User: What is the target, and where does the binder sit on it?

Expert: It is a DNA-(apurinic or apyrimidinic site) lyase from Bacillota, a DNA repair enzyme. The binder, a nanobody, sits on a patch of strands and neighbouring loops. Every structure and outcome here is computed, and none comes from an experiment.

User: These are the sequences, each numbered sequentially rather than by an antibody scheme.

Target: MKVDFVDGNIIVTDVECFSLALSLDCGQAFRWRQNAGVWRGVVKDKELFVSQEKEKLIFYNLKKDDLPFWIKYFDLERDYRGILDTLMCDESLNTACREYYGIRILRQEPWEALCSFIISSNNNIPRIKGIIERLCRLFGNRISEEAWAFPTVKQLSHLSPEDLAPIRAGFRSKYIVDAVQKINKEEVSLERIKGLAYEDAKLELMKIKGVGEKVADCALLYGFNYLETFPKDVWVKRVLSELYPEGLPECVNGYKGIAQQYLFHWRRNRTN

Starting nanobody: EVQLVESGGGLVQAGGSLRLSCVASGITVKNRLMAWYRQPPGNERDWVATISGSVTKYADSVKGRFTVSRDNAKNTLYLQMNSLEPEDTATYYCWDFQLKIWGQGTLVTVSS

Predicted starting complex, target first:
């Protein structure tokens, strides 16, 4: 990758095996919107406007010191070409990887990912996005004219489920409050999870009311970069029963989360 | 209060030129990520051009004919439109990505 600085913009060239549009619109993140190929999002307390032309990324009005954050967030330094070549040992994964070439697992913030996937329970993407937008506008710090940071655990620490009524999350409000309380009391430690093996990390997250195996696996995959994690939703379960009744092929070992993202997006976009 | 005010539209014959202006108030256009869009009669708004500093991008349908620029002293965004075709007939809007605001638009009619 080569980096150029032009009038407050950062241009990164020679970006291989990456699609900004596919990565931001494959169901893993909920704070991105696009208008004419310019994607706008907020991660933590950082607003970004970014576009892509083939192997070139344009980061609009981005300070040089903030570039490493986004290189990490988009996971641009990982050898995805090598990973996908390995996954393509399997016929169905070969089809999904070719059709959706360039999806990367985003390296999201742990709390933001956990909270977002709690909100995702029994929910659809438009409603999830609306709830998260209201949560951030009501309880997050304003960082620009039309951008709010994701509220921290501390900022939510004094709230009851009733105080969350304006975000319209329904039954999920009590689960958000339970997560905040357990993290505040260090019954669940997001820092400790970073050093745990997958099974122990999953058990720790599942101490939170409303966090079952699927929500825990999503948080571990997207918020902690546990790439061996394989979240199972309705679409992934359908893929497993249709294509892998004997189990996943060994070529996915170590990268089950990446395989899952390609299979999920591929199956979800099919007619049946 | 932030406002974007477009002007410079009018009737022009095919092959002609116009320069549209978008005067901003309440924000500074210098290095700001902004765009021009157009809405042909009875159709959706189409993206035309984007500018941030000296970084510009154009829709394929206008490349080589349209140029986006700005005058920081006048706090104004420009769209220079050359070699106009009847298909360029539309109401032209400027857009600010950060505030998600439009101007009122200015009508361009290109006759045969």
């Amino acid at each position: 990758m080569k980096v150029d600085f032009v009038d407050g913009n950062i241009i990164v060239t020679d970006v291989e095996c990456f699609s900004l549009a596919l990565s931001l619109d494959c169901g893993q993140a909920f704070r991105w919107r696009q208008n004419a190929g310019v994607w706008r999002g907020v991660v933590k307390d950082k607003e970004l406007f970014v576009s892509q032309e083939k192997e070139k990324l344009i980061f609009y009005n981005l300070k040089k010191d903030d570039l490493p954050f986004w290189i990490k967030y988009f996971d641009l330094e990982r050898d995805y070409r090598g990973i996908l070549d390995t996954l393509m040992c399997d016929e169905s994964l070969n089809t999904a990887c070719r059709e959706y070439y360039g999806i990367r697992i985003l390296r999201q913030e742990p709390w933001e990912a956990l909270c977002s996937f709690i909100i995702s329970s029994n929910n659809n993407i438009p409603r999830i996005k609306g709830i998260i937008e209201r949560l951030c506008r009501l309880f997050g710090n304003r960082i620009s004219e039309e951008a709010w940071a994701f509220p921290t655990v501390k900022q939510l620490s004094h709230l009851s489920p009733e105080d969350l009524a304006p975000i319209r999350a329904g039954f999920r409000s009590k689960y958000i409050v339970d997560a905040v309380q357990k993290i505040n009391k260090e019954e669940v430690s997001l820092e400790r999870i970073k050093g745990l093996a997958y099974e122990d990390a999953k058990l720790e997250l599942m101490k939170i009311k409303g966090v079952g195996e699927k929500v825990a696996d999503c948080a571990l995959l997207y918020g902690f970069n546990y790439l061996e994690t394989f979240p199972k939703d309705v679409w992934v379960k359908r893929v497993l029963s249709e294509l892998y009744p004997e189990g996943l092929p060994e070529c996915v070992n170590g990268y089950k989360g990446i395989a899952q993202q390609y299979l999920f997006h591929w199956r979800r976009n099919r007619t049946n | 209060e932030v406002q974007l005010v477009e002007s410079g539209g009018g009737l022009v014959q095919a092959g002609g030129s116009l320069r549209l202006s978008c005067v901003a108030s309440g924000i500074t256009v210098k290095n700001r990520l902004m765009a021009w869009y157009r809405q042909p009669p009875g159709n959706e708004r189409d993206w035309v051009a984007t500018i941030s500093g000296s970084v510009t991008k154009y829709a394929d349908s206008v490349k080589g004919r349209f140029t986006v620029s700005r005058d920081n002293a006048k706090n104004t965004l420009y769209l220079q439109m050359n070699s106009l075709e009847p298909e360029d007939t539309a109401t032209y809007y400027c857009w600010d990505f950060q505030l998600k605001i439009w101007g009122q638009g200015t009508l361009v009619t290109v006759s045969s």

Each trial edits the parent, the best nanobody so far. What does p.Leu99Lys in CDR3 do?

Expert: Predicted affinity is about unchanged, so the parent stays. Lys99 lies against target Glu145, as leucine does, and adds a salt bridge. The cost of stripping water from both charges may cancel its benefit.

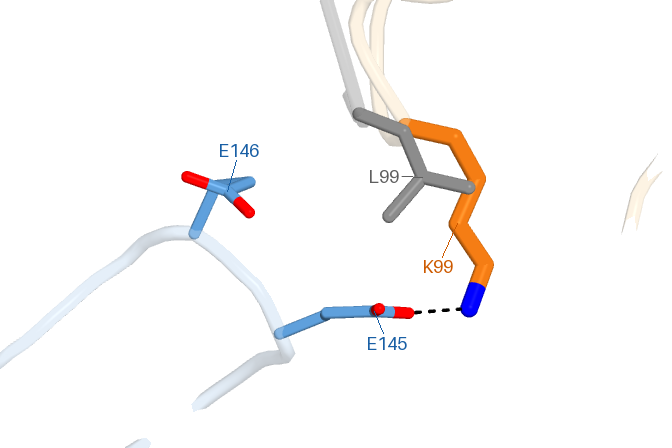
p.Leu99Lys beside target Glu145 and Glu146, with the old side chain gray, the new one orange and target residues blue. Only one of the repeated predictions is pictured each time, with dashes for its possible hydrogen bonds; the description keeps to bonds found in a majority of the models.

User: What about p.Leu33His in CDR1 with p.Ser54Ile in CDR2?

Expert: The pair brings a large predicted loss, with no reliable placement of the nanobody. In the parent, Leu33 rests on target Phe49 and Tyr60, and Ser54 hydrogen-bonds to target Asp7. Histidine is more polar than leucine and isoleucine lacks a hydroxyl, so either could be responsible.

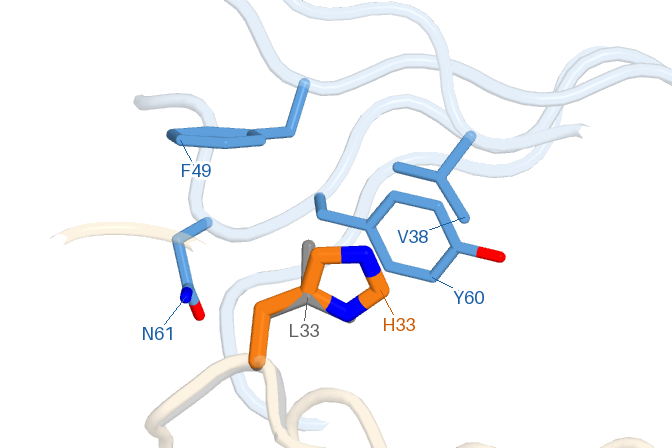
p.Leu33His, overlaid on the parent's pose, with target Phe49 and Tyr60.

User: And p.Asn31His in CDR1 with p.Leu99Tyr?

Expert: Predicted affinity falls. His31 keeps the backbone hydrogen bond to target Asn61, and adds packing against target Asp7 and a bond to its backbone. Tyr99 still meets target Glu145. These contacts leave the loss unexplained.

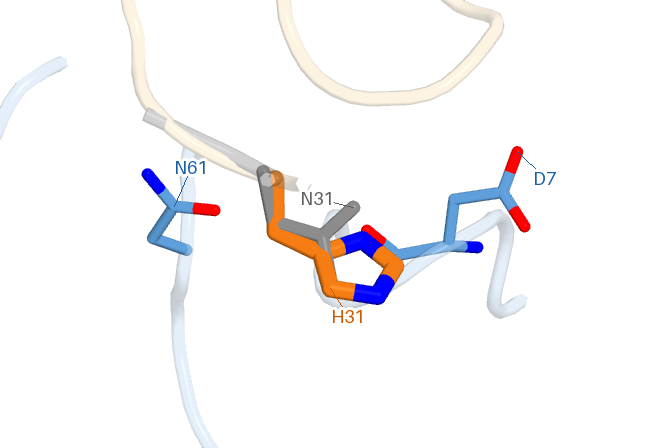
p.Asn31His with target Asp7 and Asn61.

User: How do p.Arg32Lys and p.Leu33Asp fare in CDR1?

Expert: They are predicted to impair binding severely, and the pose changes. Arg32 only grazes target Asn61, whereas Lys32 forms a salt bridge with target Glu146. Asp33 leaves the aromatic patch for the target's Arg33, Arg40 and Asn35. The new salt bridges apparently cannot replace the original fit.

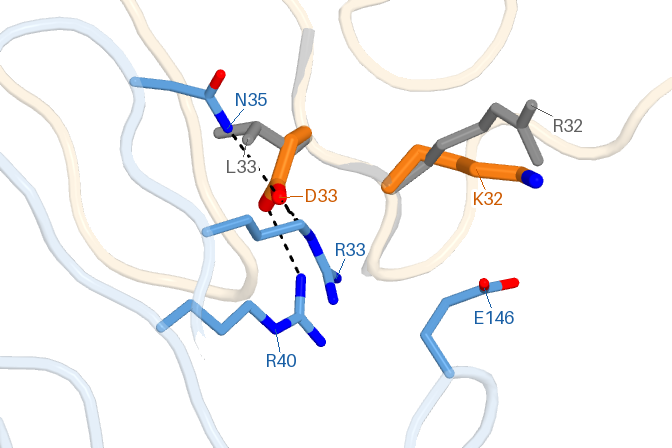
p.Leu33Asp and p.Arg32Lys, with the old binder overlaid on the new pose, near target Arg33, Arg40 and Glu146.

User: What happens with p.Ser52Phe in CDR2 and p.Leu99Pro?

Expert: Predicted affinity falls sharply. Phe52 reaches target Phe49 and Tyr60 but gives up serine's backbone and side-chain hydrogen bonds to target Asn9, while Pro99 slips off target Glu145. Despite new bonds to target Ala36, the binder's Asn31 and Leu33 lose target Asn61 and Tyr60 respectively, suggesting a disturbed fit.

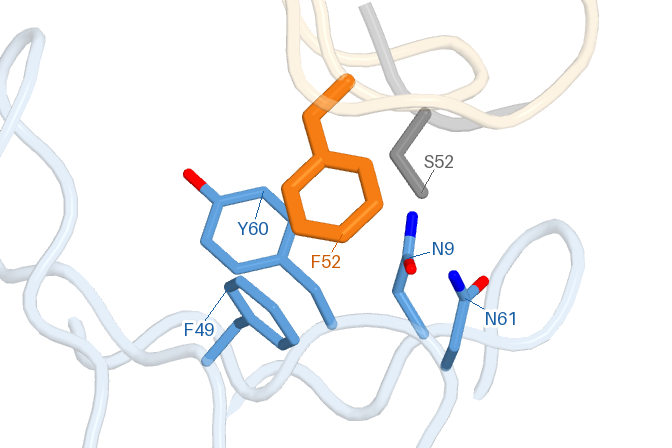
p.Ser52Phe with target Asn9, Phe49 and Tyr60.

User: What about p.Leu33Ile with p.Val55Ile in CDR2?

Expert: This is a predicted loss. Ile33 keeps leucine's aromatic partners, while Ile55 trades target Val6 for Ile11 and still touches Asn9 and Ile58. Contacts appear elsewhere too, so the cause is unclear, though side-chain shape may matter.

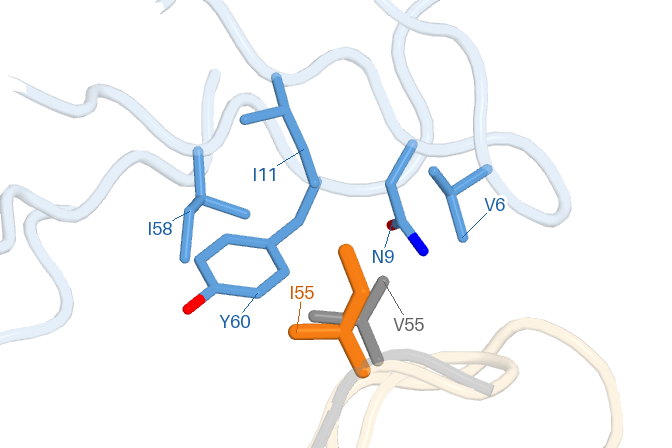
p.Val55Ile among target Val6, Asn9, Ile11 and Ile58.

User: And p.Phe97Thr in CDR3?

Expert: Predicted affinity rises, and this becomes the parent. Phe97 packs against target Val38 and Phe49, whereas threonine only brushes Ala36 and Phe49. The binder's framework Tyr37 lets go of target Asn35, and both it and framework Trp47 now hydrogen-bond to the target's Ala36 backbone. Removing the ring may let the framework settle against that loop.

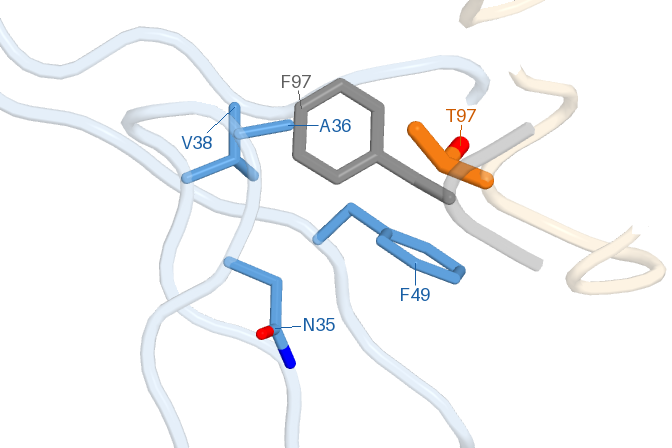
p.Phe97Thr with target Ala36, Val38 and Phe49.

User: What does p.Thr50Ala in CDR2 do?

Expert: It is predicted to destabilize the complex greatly. The parent's Thr50 hydrogen-bonds to the backbone of target Ala36, while alanine makes no lasting contact. As this edit comes alone, it points to that hydroxyl as an anchor.

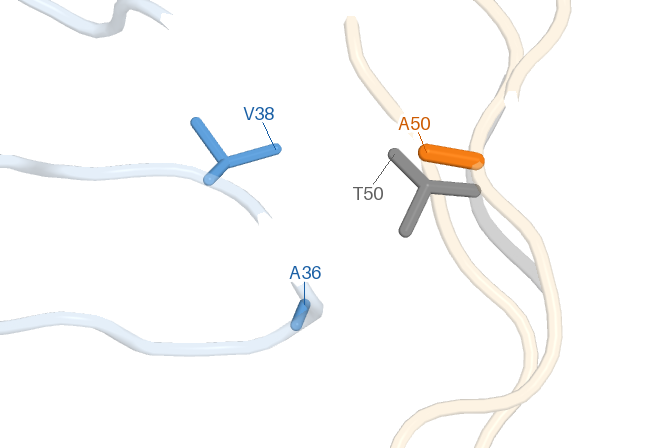
p.Thr50Ala with target Ala36 and Val38.

User: How about p.Gln98Tyr and p.Lys100Ile in CDR3?

Expert: Predicted binding holds level, and neither is kept. Tyr98 retains packing on target Phe49 and adds a hydrogen bond to Asn61. Ile100 still touches target Glu146 and removes a positive charge near target Arg40. Both look helpful chemically, yet together yield no clear benefit.

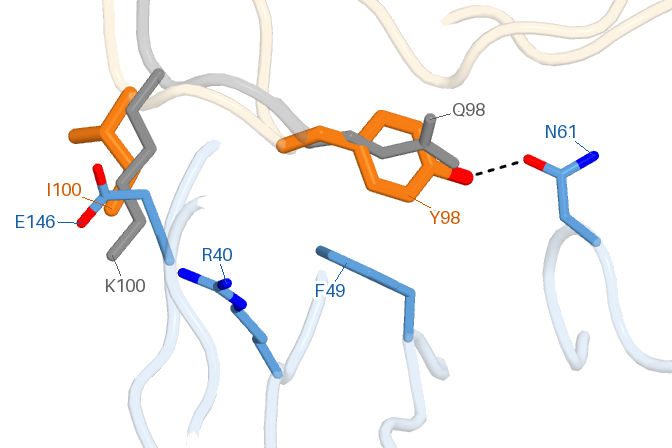
p.Gln98Tyr and p.Lys100Ile with target Arg40, Phe49, Asn61 and Glu146.

User: And p.Asn31Tyr with p.Ser52Leu?

Expert: The predicted loss is large, and no dependable pose emerges. The parent's Asn31 contacts target Asp7 and Asn61, and its Ser52 bonds to target Asn9. Leucine cannot replace serine's hydroxyl, although Tyr31 may share the blame.

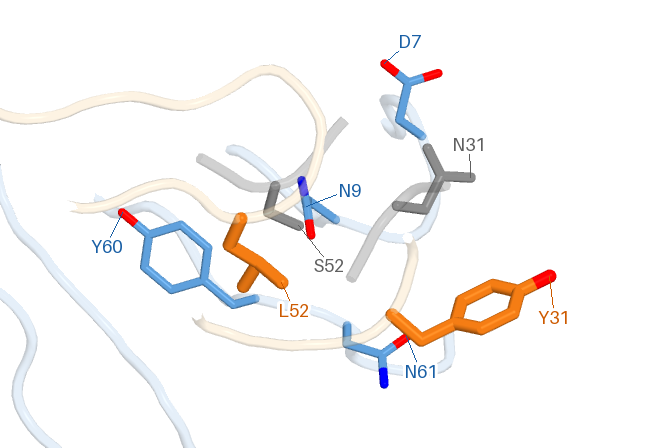
p.Ser52Leu and p.Asn31Tyr with target Asp7, Asn9, Tyr60 and Asn61.

User: What about p.Asn31Ser with p.Leu99Asn?

Expert: They are predicted to impair binding. Ser31 holds the backbone bond to target Asn61 but stops touching Asp7, and Asn99 stays against target Glu145. Hydrogen bonds gained elsewhere do not compensate, and neither edit can be singled out.

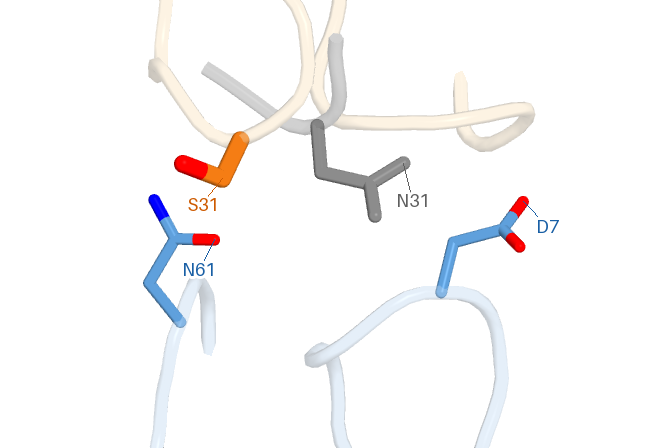
p.Asn31Ser with target Asp7 and Asn61.

User: What comes of p.Asn31Arg with p.Gln98Val?

Expert: There is no clear predicted change, so the parent stands. Arg31 preserves the contacts with target Asp7 and Asn61. Val98 largely withdraws from target Phe49, while the binder's Arg32 gains a salt bridge to target Glu145. These effects may offset each other.

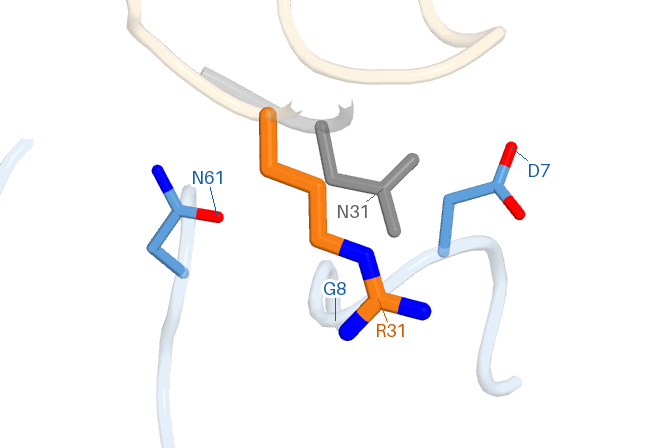
p.Asn31Arg with target Asp7 and Asn61.

User: And p.Lys57His in CDR2?

Expert: Predicted affinity drops. Lys57 lies on target Gly37 and forms a salt bridge with Glu53. Histidine hydrogen-bonds to both and touches target Ser51, but the salt bridge goes, as do the binder's contacts from Asn31 to Asp7 and Leu99 to Glu145. A long, positive side chain may fit better here.

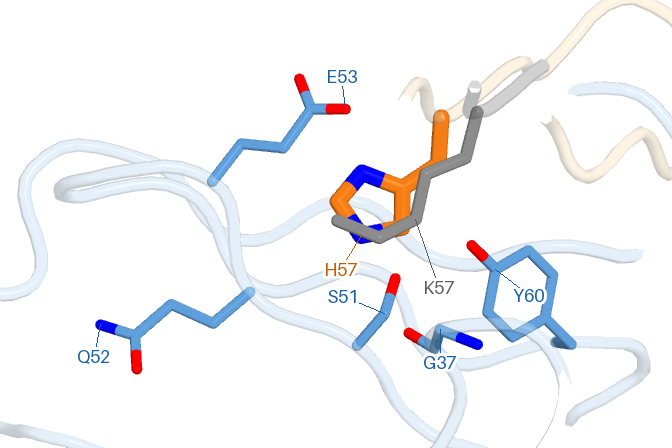
p.Lys57His with target Gly37, Ser51 and Glu53.

User: How do p.Ser54Asp and p.Leu99Ile fare?

Expert: They bring a steep predicted loss. Asp54 keeps the backbone bond to target Asp7 but replaces serine's side-chain bond with a nearby negative charge. Ile99 still meets target Glu145, so repulsion between the aspartates is the likelier cause.

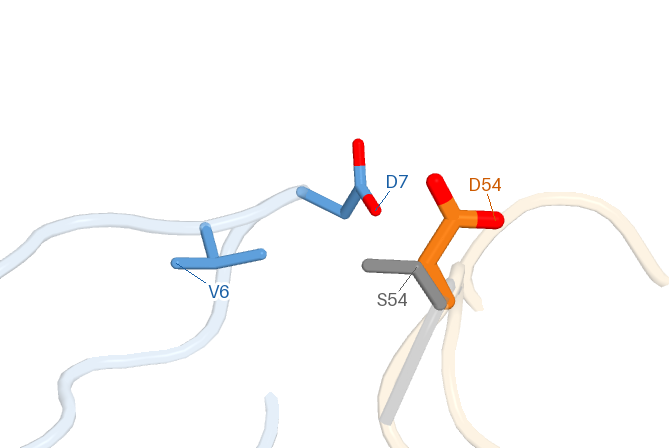
p.Ser54Asp with target Val6 and Asp7.

User: What about p.Asn31His with p.Ser52Tyr?

Expert: Predicted affinity falls heavily, leaving no trustworthy pose. His31 keeps its contact with target Asn61 in an earlier trial, so suspicion rests more on tyrosine, which may be too bulky for serine's place between target Asn9 and Tyr60.

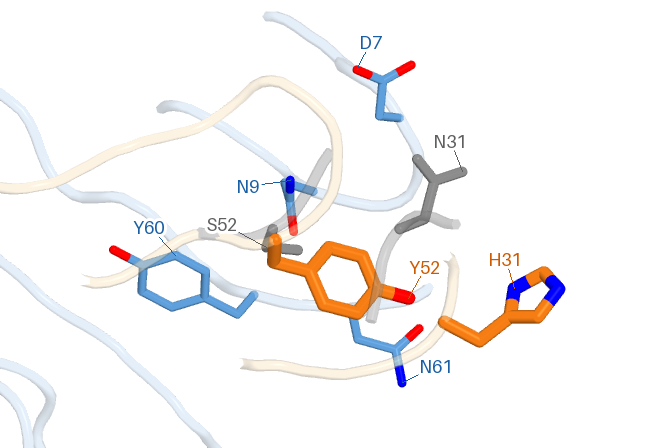
p.Ser52Tyr and p.Asn31His with target Asp7, Asn9, Tyr60 and Asn61.

User: And p.Asn31Gly with p.Thr97Leu?

Expert: They are predicted to stabilize the complex, and both pass into the new parent. Gly31 loses packing on target Asp7 but keeps the bond to Asn61, which needs only backbone. Leu97 packs against target Ala36 and Val38, where threonine makes little contact. It may fill that space without phenylalanine's bulk, though the credit cannot be divided between the edits.

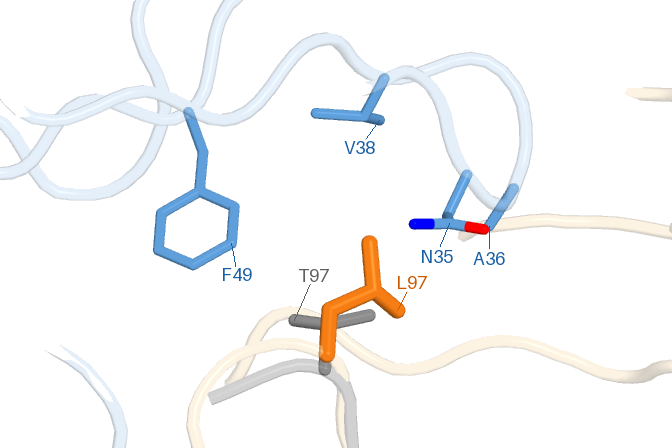
p.Thr97Leu with target Ala36, Val38 and Phe49.

User: What do p.Ser52Leu and p.Lys57Leu do?

Expert: The result is a large predicted loss, with no credible docking arrangement. In the parent, Ser52 bonds to target Asn9 and Lys57 lies on target Gly37. Both edits remove polar groups, and this loss echoes the other Ser52 replacements.

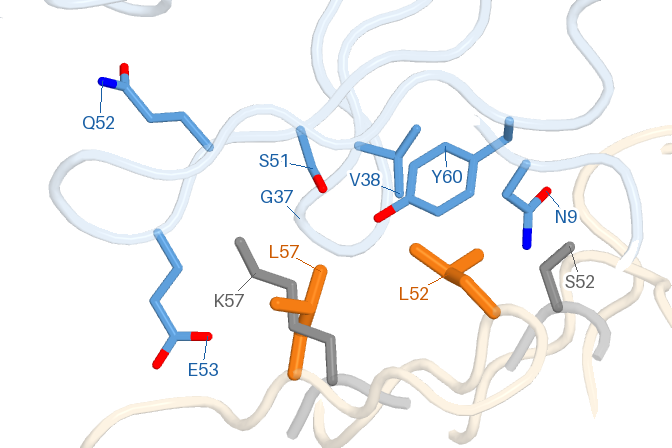
p.Lys57Leu and p.Ser52Leu with target Asn9, Gly37, Glu53 and Tyr60.

User: Which design is best overall?

Expert: The one carrying p.Asn31Gly and p.Phe97Leu relative to the start. It is predicted to improve binding, and its interface is modelled with confidence.

Final nanobody: EVQLVESGGGLVQAGGSLRLSCVASGITVKGRLMAWYRQPPGNERDWVATISGSVTKYADSVKGRFTVSRDNAKNTLYLQMNSLEPEDTATYYCWDLQLKIWGQGTLVTVSS

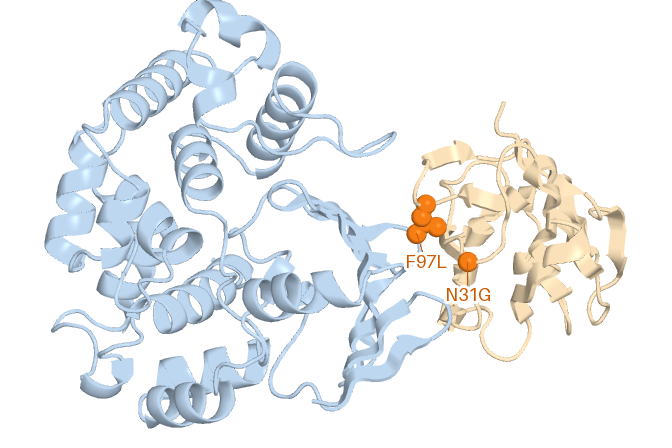
The final complex, with the target pale blue, the binder pale orange and side chains that differ from the start as orange spheres.

User: What does this target want from a binder?

Expert: The predictions favor small hydroxyl side chains in CDR2: Thr50 for the target's Ala36 backbone, Ser52 for its Asn9 and Ser54 for its Asp7. Only Thr50 is tested alone. Framework Tyr37 and Trp47 also hold the target's Ala36 loop.

They favor modest hydrophobic residues for packing: Leu33 on target Phe49 and Tyr60, Val55 on target Val6 and Ile58, and Leu97 on target Ala36 and Val38. Binder position 31 reaches target Asn61 through its backbone, so glycine suffices, and lysine is preferred to histidine at 57. Binder positions 98 to 100 tolerate some changes, without a predicted gain.

They argue against bulk at binder position 52, phenylalanine at 97, polar or charged residues at 33, and negative charge facing target Asp7. Extra contacts alone are no promise of a predicted gain.